# Nanobody substitutions against a PRORP-type pentacotripeptide-repeat region

The target was the pentacotripeptide-repeat region of PRORP domain-containing protein, from Saliceae.

Target sequence: MDEAKELLSQMSEKELTPNTVTYNTLMHGMCQVRRLHEAQKFFKGMCSSGPLPNLMTYSIMLDGLCKHGHLDEALQLLKAMQERKIEADIILHTILIEGMFIAGKLEVAKELFSKLFTDGIQPTVQTYTVMIKGLLKEGLSDEAFKLFRKMEDDGFLLNSCSYNVIIQGFLQNHDSTTAVQLIDEMVGKRFSADSSTFQMLLDLESNDEIISRFLRGSSQHRKMK

Starting nanobody, the first baseline: QVQLQESGGGLVQAGGSLRLSCAASGNIDSSSIMGWYRQAPGKEREFVAGIVGSGATFYADSVKGRFTISRDNAKNTVYLQMNSLKPEDTAVYYCAVKILGSRRSGGGFDYWGQGTQVTVSS

Folding the sequences together gives this model.
């Protein structure tokens, strides 16, 4: 924190003007190390005497506020962004949907997601991943799986990270059948389970016959090809 | 009841290769899970690679494409082929074995080796 303030001071002394990207980078870094209050002070300073905040600026601060459980402050900031007529993009909508899940507002998160389609805004793989993870956290395994299949039917291509996050969600929701099915699909697409997914499989195998048979490899579904 | 002995560590220049071996002795079968973990100075032990009874392999993102885990069930030995080594691969590498169906809470590995040092110089 003090190093970031010193850097800005040194830039001023050398007649270097910090731009919006500089402020955004510093605020994002502060949020990543859980120094949200300092990021908020930098944002306030940016608004009063720095470059104009842009959509990325608001996205960084809204994401930080939501992830730290400051929903009321996030909603106030969103209102301020709207008063400046800055249009939200899919990245910001995804941040807000995730924020509602973190705050325990399941029905609001679903409404925000549905509104994307009504407004003609295209979801991304990340948008679907946030929804699926949120539904699984709420124990809605069937609904999450239907949404996963809809994402595939709509032609979205998952990456290794999205597969692993989704699989971990099904494991945590005790849906081992779906998790193993998705692991097989992921491997078939030349992706692999990450360390977190592997550790979850190890944690579950002694109390879960489906996981144990998957790890053993000498099972009826191997013979079925 | 299971003893693990790692070998094959050493000093290597960046871009080089090493092959680690871990021989397991005692009551172990082909259904067991074998893995490699590493611990760099000042860091927590982290997963590197795993291989399960079916032969399926698992890798940490930091080593995928560079490291290959394999096993020889006749010798009860697991291998880690490490290619394109980087200075950040410097660590003590630990072999681990989990016996399926163990009642260990938290899903940890049942047996660990003493470790072998891998040092990658720039």
């Amino acid at each position: 924190m003090d190093e970031a303030k010193e850097l800005l001071s040194q830039m001023s002394e050398k007649e270097l003007t910090p731009n919006t990207v500089t402020y955004n980078t510093l605020m994002h870094g502060m949020c990543q190390v859980r120094r949200l209050h300092e990021a908020q002070k930098f944002f306030k300073g940016m608004c009063s005497s720095g470059p104009l905040p842009n959509l990325m600026t608001y996205s960084i601060m809204l994401d930080g506020l939501c992830k730290h459980g400051h929903l009321d402050e996030a909603l106030q900031l969103l209102k301020a962004m709207q008063e400046r007529k800055i249009e939200a993009d899919i990245i910001l909508h995804t941040i807000l949907i995730e924020g509602m899940f973190i705050a325990g507002k399941l029905e609001v998160a679903k409404e925000l997601f549905s509104k994307l389609f009504t407004d003609g805004i295209q979801p991304t793989v990340q948008t679907y991943t946030v929804m699926i993870k949120g539904l699984l956290k709420e124990g809605l395994s069937d609904e999450a799986f239907k949404l996963f299949r809809k994402m595939e039917d709509d032609g979205f291509l998952l990456n290794s990270c999205s597969y692993n996050v989704i699989i971990q969600g099904f494991l945590q929701n005790h849906d081992s059948t779906t998790a193993v099915q998705l692991i097989d699909e992921m491997v078939g697409k030349r992706f692999s389970a990450d360390s977190s997914t592997f550790q979850m499989l190890l944690d579950l195998e002694s109390n879960d016959e489906i996981i144990s048979r998957f790890l053993r490899g000498s099972s009826q579904h191997r013979k079925m090809k | 009841q299971v003893q693990l002995q790692e070998s094959g560590g050493g000093l290597v220049q960046a871009g080089g290769s090493l092959r680690l071996s871990c021989a397991a002795s005692g009551n172990i079968d082909s259904s067991s899970i074998m893995g490699w973990y590493r611990q760099a100075p000042g860091k927590e032990r982290e997963f590197v690679a795993g291989i399960v009874g079916s032969g399926a392999t698992f890798y940490a993102d930091s080593v995928k494409g560079r490291f290959t885990i394999s096993r020889d069930n006749a010798k009860n030995t697991v291998y880690l082929q490490m290619n394109s080594l980087k200075p950040e691969d410097t660590a003590v590498y630990y072999c681990a074995v989990k016996i399926l169906g163990s009642r260990r809470s938290g899903g940890g590995f049942d047996y660990w080796g003493q470790g072998t040092q891998v040092t990658v110089s720039s």

Structures and binding effects alike were computed with a predictive model, not measured at the bench.

## Step 1: G101D

This substitution was in CDR3; binder residues are numbered sequentially along the chain, not by an antibody scheme. The G101D variant was predicted to show binding on par with the baseline, which stayed as it was. In the baseline, the backbone of binder Gly101 hydrogen-bonded to target Glu205. Asp101 instead formed a salt bridge with target Arg216. The new charge attraction may have roughly offset the lost hydrogen bond.

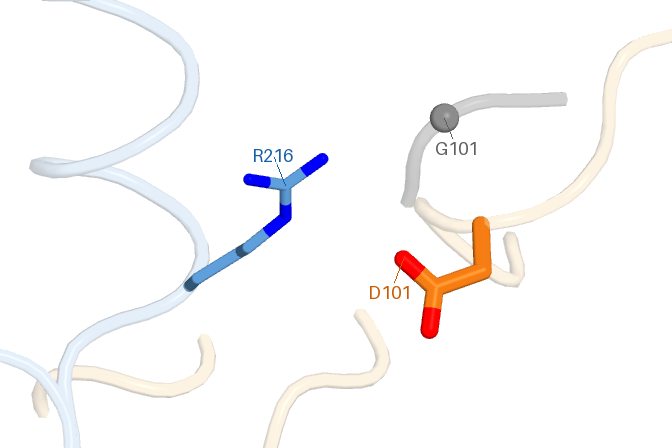
Close-up of G101D, with the old binder laid onto the new pose: old side chain gray, new one orange, target Arg216 blue. Each close-up shows one of several predicted models, with close polar atoms joined by dashes; some don't hold up in repeat predictions, and the text doesn't count them.

## Step 2: I33V + G50M + G53L + L100V

These substitutions spanned CDR1 (33), CDR2 (50 and 53) and CDR3 (100). Under the four together, predicted affinity for the target went down sharply, and the baseline was kept. There, binder Ile33 packed against target Phe198 and Leu202, and Leu100 against Glu205, Leu215 and Arg216. Gly53 paired backbone to backbone with Leu215, while Gly50 only grazed Phe198. The new complex was not modelled reliably enough to read its contacts, so the drop cannot be assigned to any one substitution.

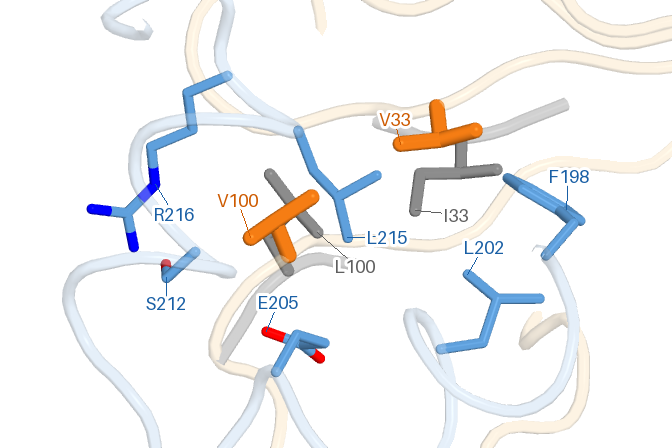
Close-up of I33V and L100V, with target residues including Phe198, Leu202, Leu215 and Arg216.

## Step 3: G106D

This substitution was in CDR3. What G106D did to predicted binding, relative to the baseline, was essentially nothing, so the baseline did not change. Binder Gly106 had made only slight contact with target Gln199 and Asp203, and Asp106 made no steady contact at all. With so little interaction there to begin with, there was probably little to lose.

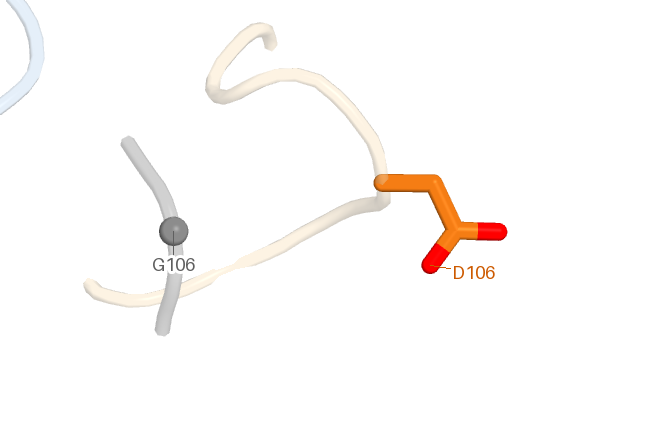
Close-up of G106D, with the old binder laid onto the new pose and no target residue close enough to be drawn.

## Step 4: G107S

This substitution was the next residue along CDR3. The G107S variant was predicted to bind about as well as the baseline, which remained in place. Binder Gly107 had lightly touched target Gln199, Leu202 and Asp203; Ser107 kept only the touch on Gln199. A small polar side chain replaced a residue with none, and it found no firm partner, which fits the flat result.

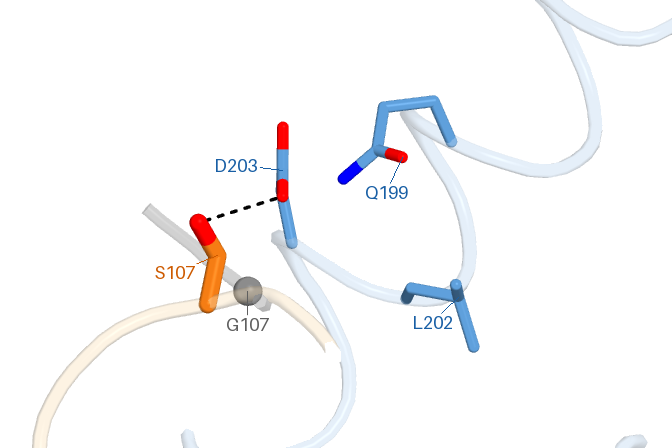
Close-up of G107S, with target Gln199, Leu202 and Asp203.

## Step 5: K98Q

This substitution was at the start of CDR3. Under K98Q, predicted affinity for the target held steady, and the baseline was retained. Binder Lys98 had packed against target Leu202 and Glu205 and formed a salt bridge with Glu205. Gln98 is uncharged, so the salt bridge went, leaving only light contact with the same two residues. Elsewhere, binder Tyr59 gained a backbone-to-backbone hydrogen bond with target Ala193, which may have made up for part of the loss.

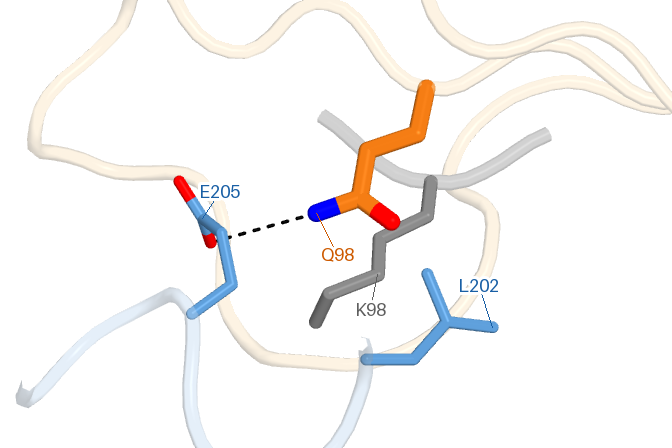
Close-up of K98Q, with target Leu202 and Glu205.

## Step 6: S54R + F58I + L100M + S102R

Two of these substitutions were in CDR2 (54 and 58) and two in CDR3 (100 and 102). What the set did to predicted binding, relative to the baseline, was reduce it greatly; the baseline stood. There, binder Ser54 paired through its backbone with target Leu215 and Arg216, Phe58 packed against Ala193, Phe198 and Leu201, and the backbone of Ser102 hydrogen-bonded to Ser206. Leu100 packed near Arg216. No dependable pose emerged for the variant. Placing a positive charge at position 54, close to target Arg216, may have hurt, but the step does not isolate it.

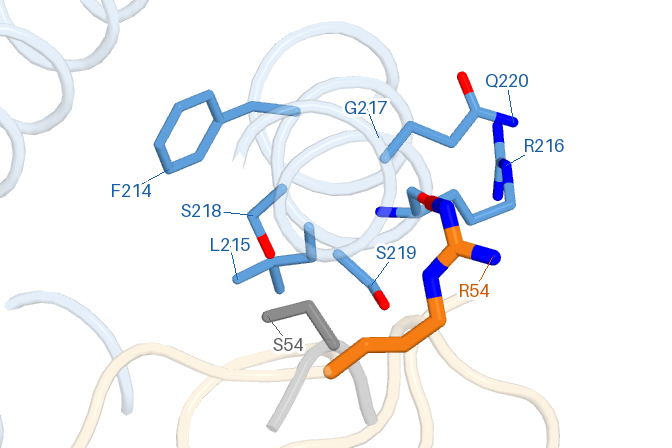
Close-up of S54R, with target residues Phe214 through Gln220.

## Step 7: G50N + F58I + Y59N + S102G

Three of these substitutions were in CDR2 and the last was in CDR3. The combined variant was predicted to show far weaker binding than the baseline, which was kept. Besides the Phe58 and Ser102 contacts already described, the baseline had binder Tyr59 lightly touching target Ala193, Asp194 and Ser195, and Gly50 lightly touching Phe198. Again the model gave no trustworthy interface. F58I was shared with the previous step, so loss of the aromatic ring is a suspect, though not an isolated cause.

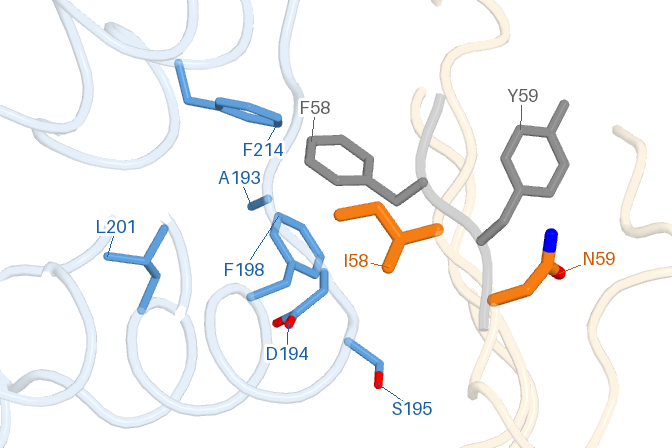
Close-up of F58I and Y59N, with target residues including Ala193, Ser195, Phe198 and Leu201.

## Step 8: K98R

This substitution returned to the start of CDR3. Under K98R, predicted affinity for the target went up, and Arg98 was carried into the baseline. Like Lys98, binder Arg98 packed against target Leu202 and formed a salt bridge with Glu205. It also hydrogen-bonded to Ser206, and the backbone of binder Arg104 gained a hydrogen bond to that same serine. Arginine keeps the positive charge while offering more hydrogen-bonding groups, a likely reason for the gain.

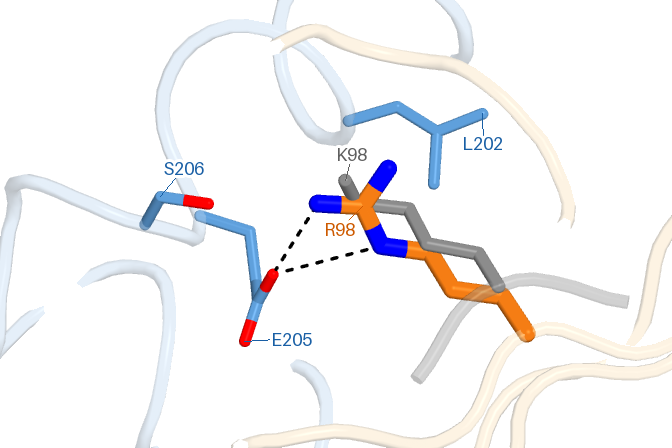
Close-up of K98R, with target Leu202, Glu205 and Ser206.

## Step 9: A56L

This substitution was in CDR2. What A56L did to predicted binding, relative to the baseline, was improve it, so Leu56 joined the baseline. Binder Ala56 had no steady contact with the target. Leu56 packed against target Val187 and Phe214, both hydrophobic. The larger nonpolar side chain probably helped by reaching a greasy patch that alanine had left unused.

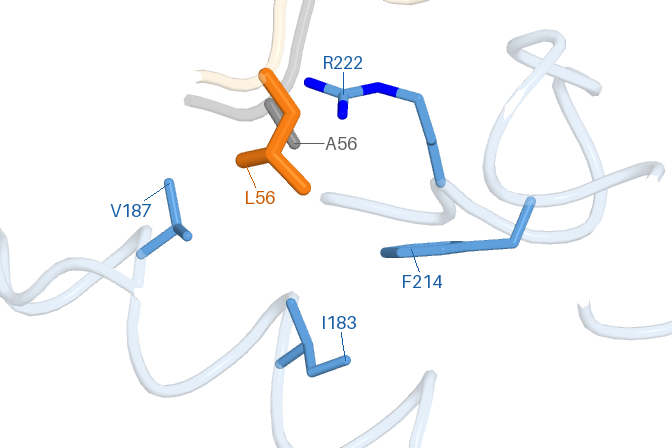
Close-up of A56L, with target Ile183, Val187, Phe214 and Arg222.

## Step 10: S54L + F58L + R103Y + F109L

These substitutions covered two CDR2 positions (54 and 58) and two in CDR3 (103 and 109). The variant was predicted to bind far more weakly than the baseline, which did not change. In the baseline, binder Phe58 packed against target Ala193, Phe198 and Leu201, and Phe109 against Phe198 and Leu202. The backbone of Arg103 hydrogen-bonded to Ser206, while Ser54 made light contacts around Arg216. The variant's interface could not be modelled with confidence. Position 58 had again lost its aromatic ring, but three other changes came with it.

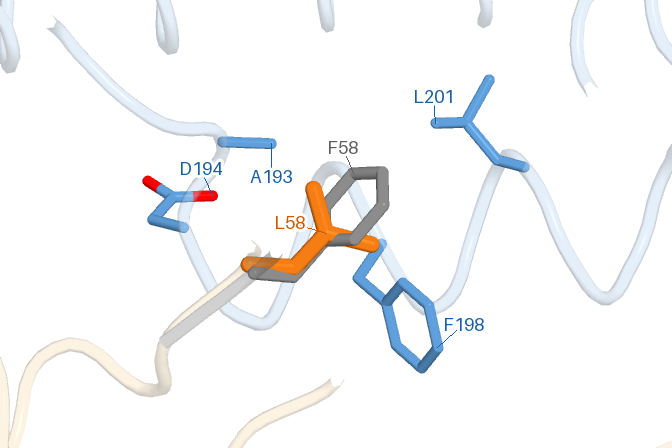
Close-up of F58L, with target Ala193, Asp194, Phe198 and Leu201.

## Step 11: S30R

This substitution was in CDR1. Under S30R, predicted affinity for the target was unchanged, and so was the baseline. Neither binder Ser30 nor Arg30 made steady contact with the target. A charge without a settled partner would be expected to add little.

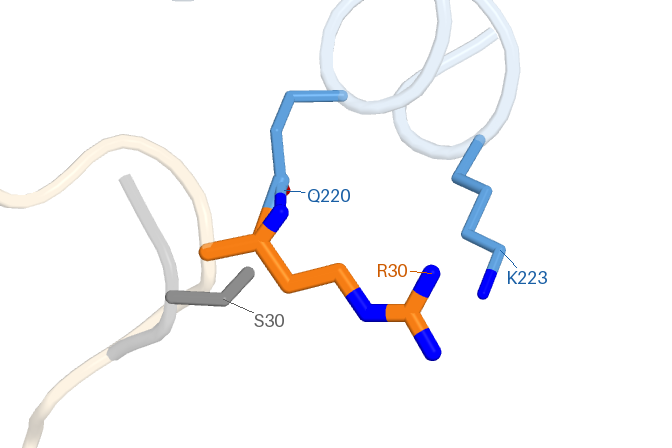
Close-up of S30R, with target Gln220 and Lys223.

## Step 12: G53E

This substitution was in CDR2. What G53E did to predicted binding, relative to the baseline, was essentially nothing, and the baseline was retained. Binder Gly53 had paired backbone to backbone with target Leu215; Glu53 made no steady contact. Binder Arg98 also lost its hydrogen bond to target Ser206. These losses would suggest a decline, so the contacts do not explain the level result.

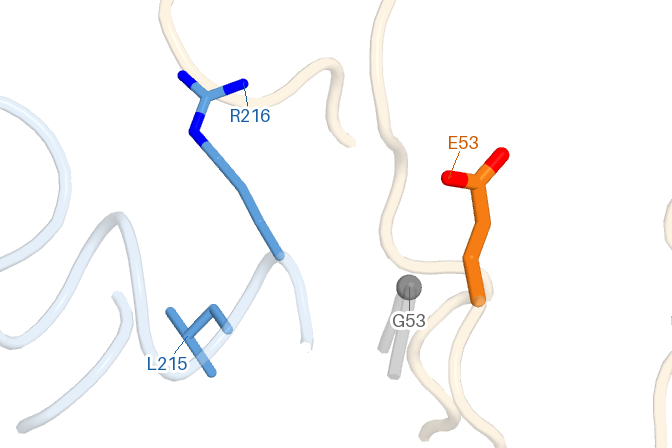
Close-up of G53E, with target Leu215 and Arg216.

## Step 13: L56M

This substitution was at the CDR2 position changed earlier from alanine. The L56M variant was predicted to show binding on par with the baseline, which kept Leu56. Binder Met56 held the packing against target Val187 and Phe214 and added Ile183. Both side chains are sizeable and nonpolar, which probably makes them near equivalents here.

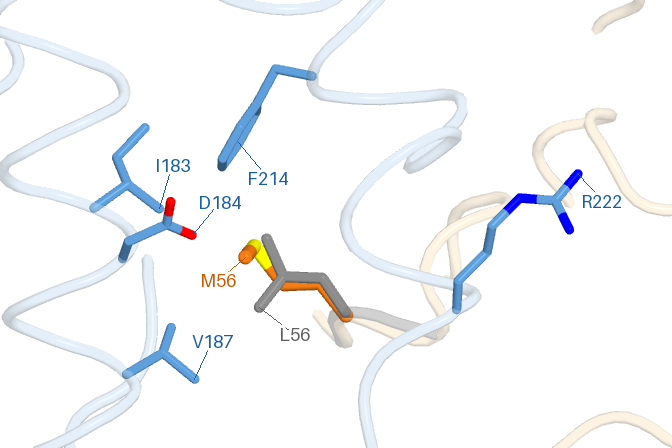
Close-up of L56M, with target residues including Ile183, Val187 and Phe214.

## Step 14: L100A

This substitution was in CDR3. Under L100A, predicted affinity for the target stayed level, and the baseline kept Leu100. Binder Leu100 had packed against target Glu205, Leu215 and Arg216, whereas Ala100 only brushed Arg216. Binder Arg98 lost its packing on Leu202, and Gly101 lost its backbone hydrogen bond to Glu205. In exchange, the backbones of binder Ser31 and Arg98 hydrogen-bonded to Arg216, and Ile33 packed against it. These new contacts may have balanced the losses.

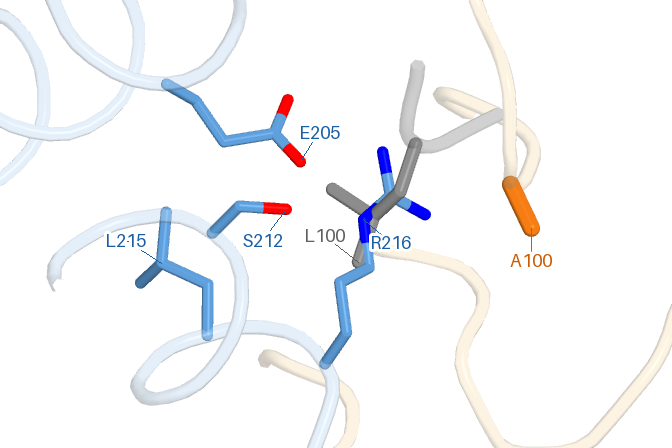
Close-up of L100A, with target Glu205, Ser212, Leu215 and Arg216.

## Step 15: S30R + V52A + G53E + F109L

These substitutions were in CDR1 (30), CDR2 (52 and 53) and CDR3 (109). What the set did to predicted binding, relative to the baseline, was improve it, and all four were carried forward. Binder Glu53 now packed against target Arg216 and formed a salt bridge with Arg222. Ala52 kept valine's packing on Leu215, Leu109 retained only light contact with Leu202, and Arg30 sat near the like-charged Arg216. The Glu53 salt bridge is a plausible contributor. However, S30R and G53E had each been neutral alone, and the other two were never tested singly, so the gain belongs to the set.

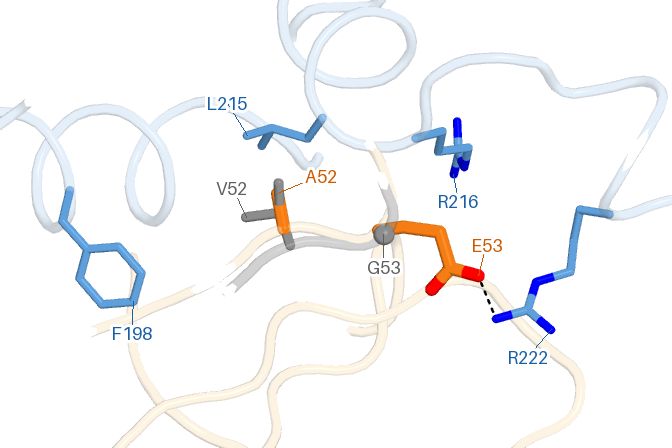
Close-up of V52A and G53E, with target Phe198, Leu215, Arg216 and Arg222.

## Step 16: S32Q + Y59L + R98L + L100K

These substitutions were in CDR1 (32), CDR2 (59) and CDR3 (98 and 100). The variant was predicted to show much weaker binding than the baseline, which stayed in place. Binder Gln32 gained a hydrogen bond to target Arg216, but Leu98 lost the salt bridge with Glu205, and Lys100 brought a like charge close to Arg216. Leu59 kept the backbone pairing with Ala193 but lost tyrosine's packing on Ser192. Unfavorable charge changes are a likely factor, though the four effects cannot be separated.

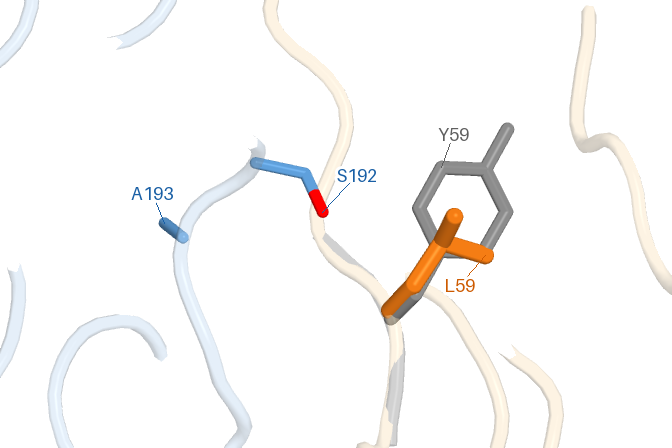
Close-up of Y59L, with target Ser192 and Ala193.

## Step 17: E53W

This substitution was in CDR2. Under E53W, predicted affinity for the target went down, and the baseline kept Glu53. Binder Glu53 had packed against target Arg216 and formed a salt bridge with Arg222; Trp53 made no steady contact. The pose shifted, and binder Ala52 and Ser54 lost their contacts with Leu215. Tryptophan carries no charge to pair with Arg222, which probably contributed.

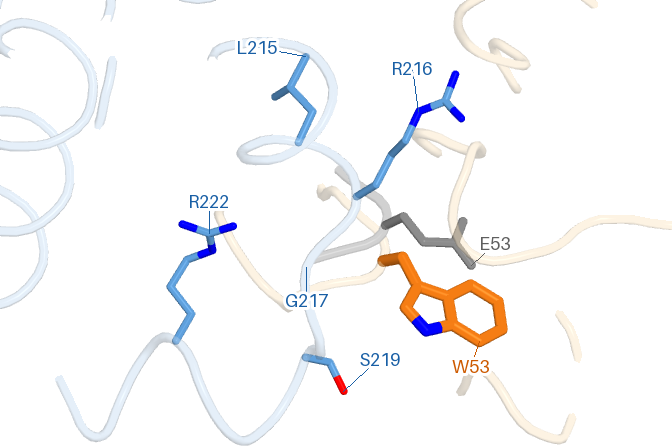
Close-up of E53W, with target residues including Leu215, Arg216 and Arg222.

## The final design

The best design overall was the baseline set at step 15, carrying S30R, V52A, G53E, A56L, K98R and F109L. It was predicted to bind far better than the starting nanobody, through a confidently modelled interface.

Final nanobody: QVQLQESGGGLVQAGGSLRLSCAASGNIDRSSIMGWYRQAPGKEREFVAGIAESGLTFYADSVKGRFTISRDNAKNTVYLQMNSLKPEDTAVYYCAVRILGSRRSGGGLDYWGQGTQVTVSS

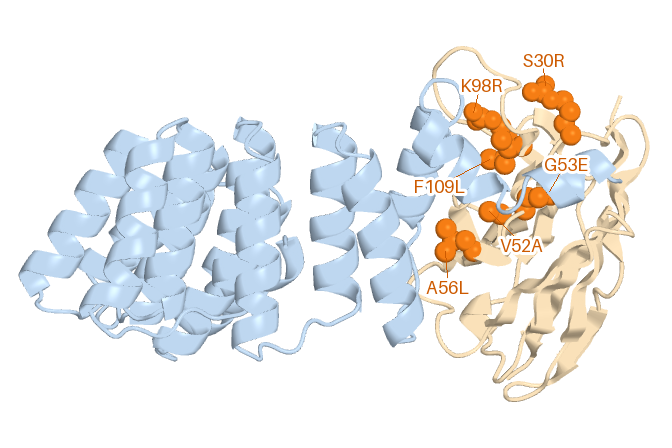
The whole final complex, with the target pale blue, the binder pale orange and the side chains that differ from the start as orange spheres.

## What this target wants from a binder

The predictions favor a positively charged side chain at binder position 98, facing target Glu205. Arginine was preferred to lysine; glutamine merely matched lysine, and leucine appeared only in a set that fared badly. At position 56, they favor a sizeable nonpolar side chain, leucine or methionine, against target Ile183, Val187 and Phe214.

Position 53 can use an acidic side chain to engage target Arg216 and Arg222, but glutamate was neutral alone and useful only within a set. Tryptophan was worse there. At position 58, keeping phenylalanine against target Ala193, Phe198 and Leu201 is the cautious choice: every set that replaced it fell sharply, though none isolated it.

Leucine at position 100 packs well, yet alanine matched it, so its side chain does not appear essential. Positions 101, 106 and 107 each tolerated a small change without gain. Backbone hydrogen bonds from positions 101, 103 and 104 also support the modelled interface, so the shape of CDR3 may matter as well as its side chains.

The main things to avoid are losing the positive charge at 98 and the acidic one at 53 once its salt bridge has formed. Extra positive charge near target Arg216 also deserves caution, although Arg30 was tolerated in the final design. Large sets of changes across CDR2 and CDR3 carry risk too: most of those tried were predicted to weaken binding greatly, and they hide which substitution was responsible.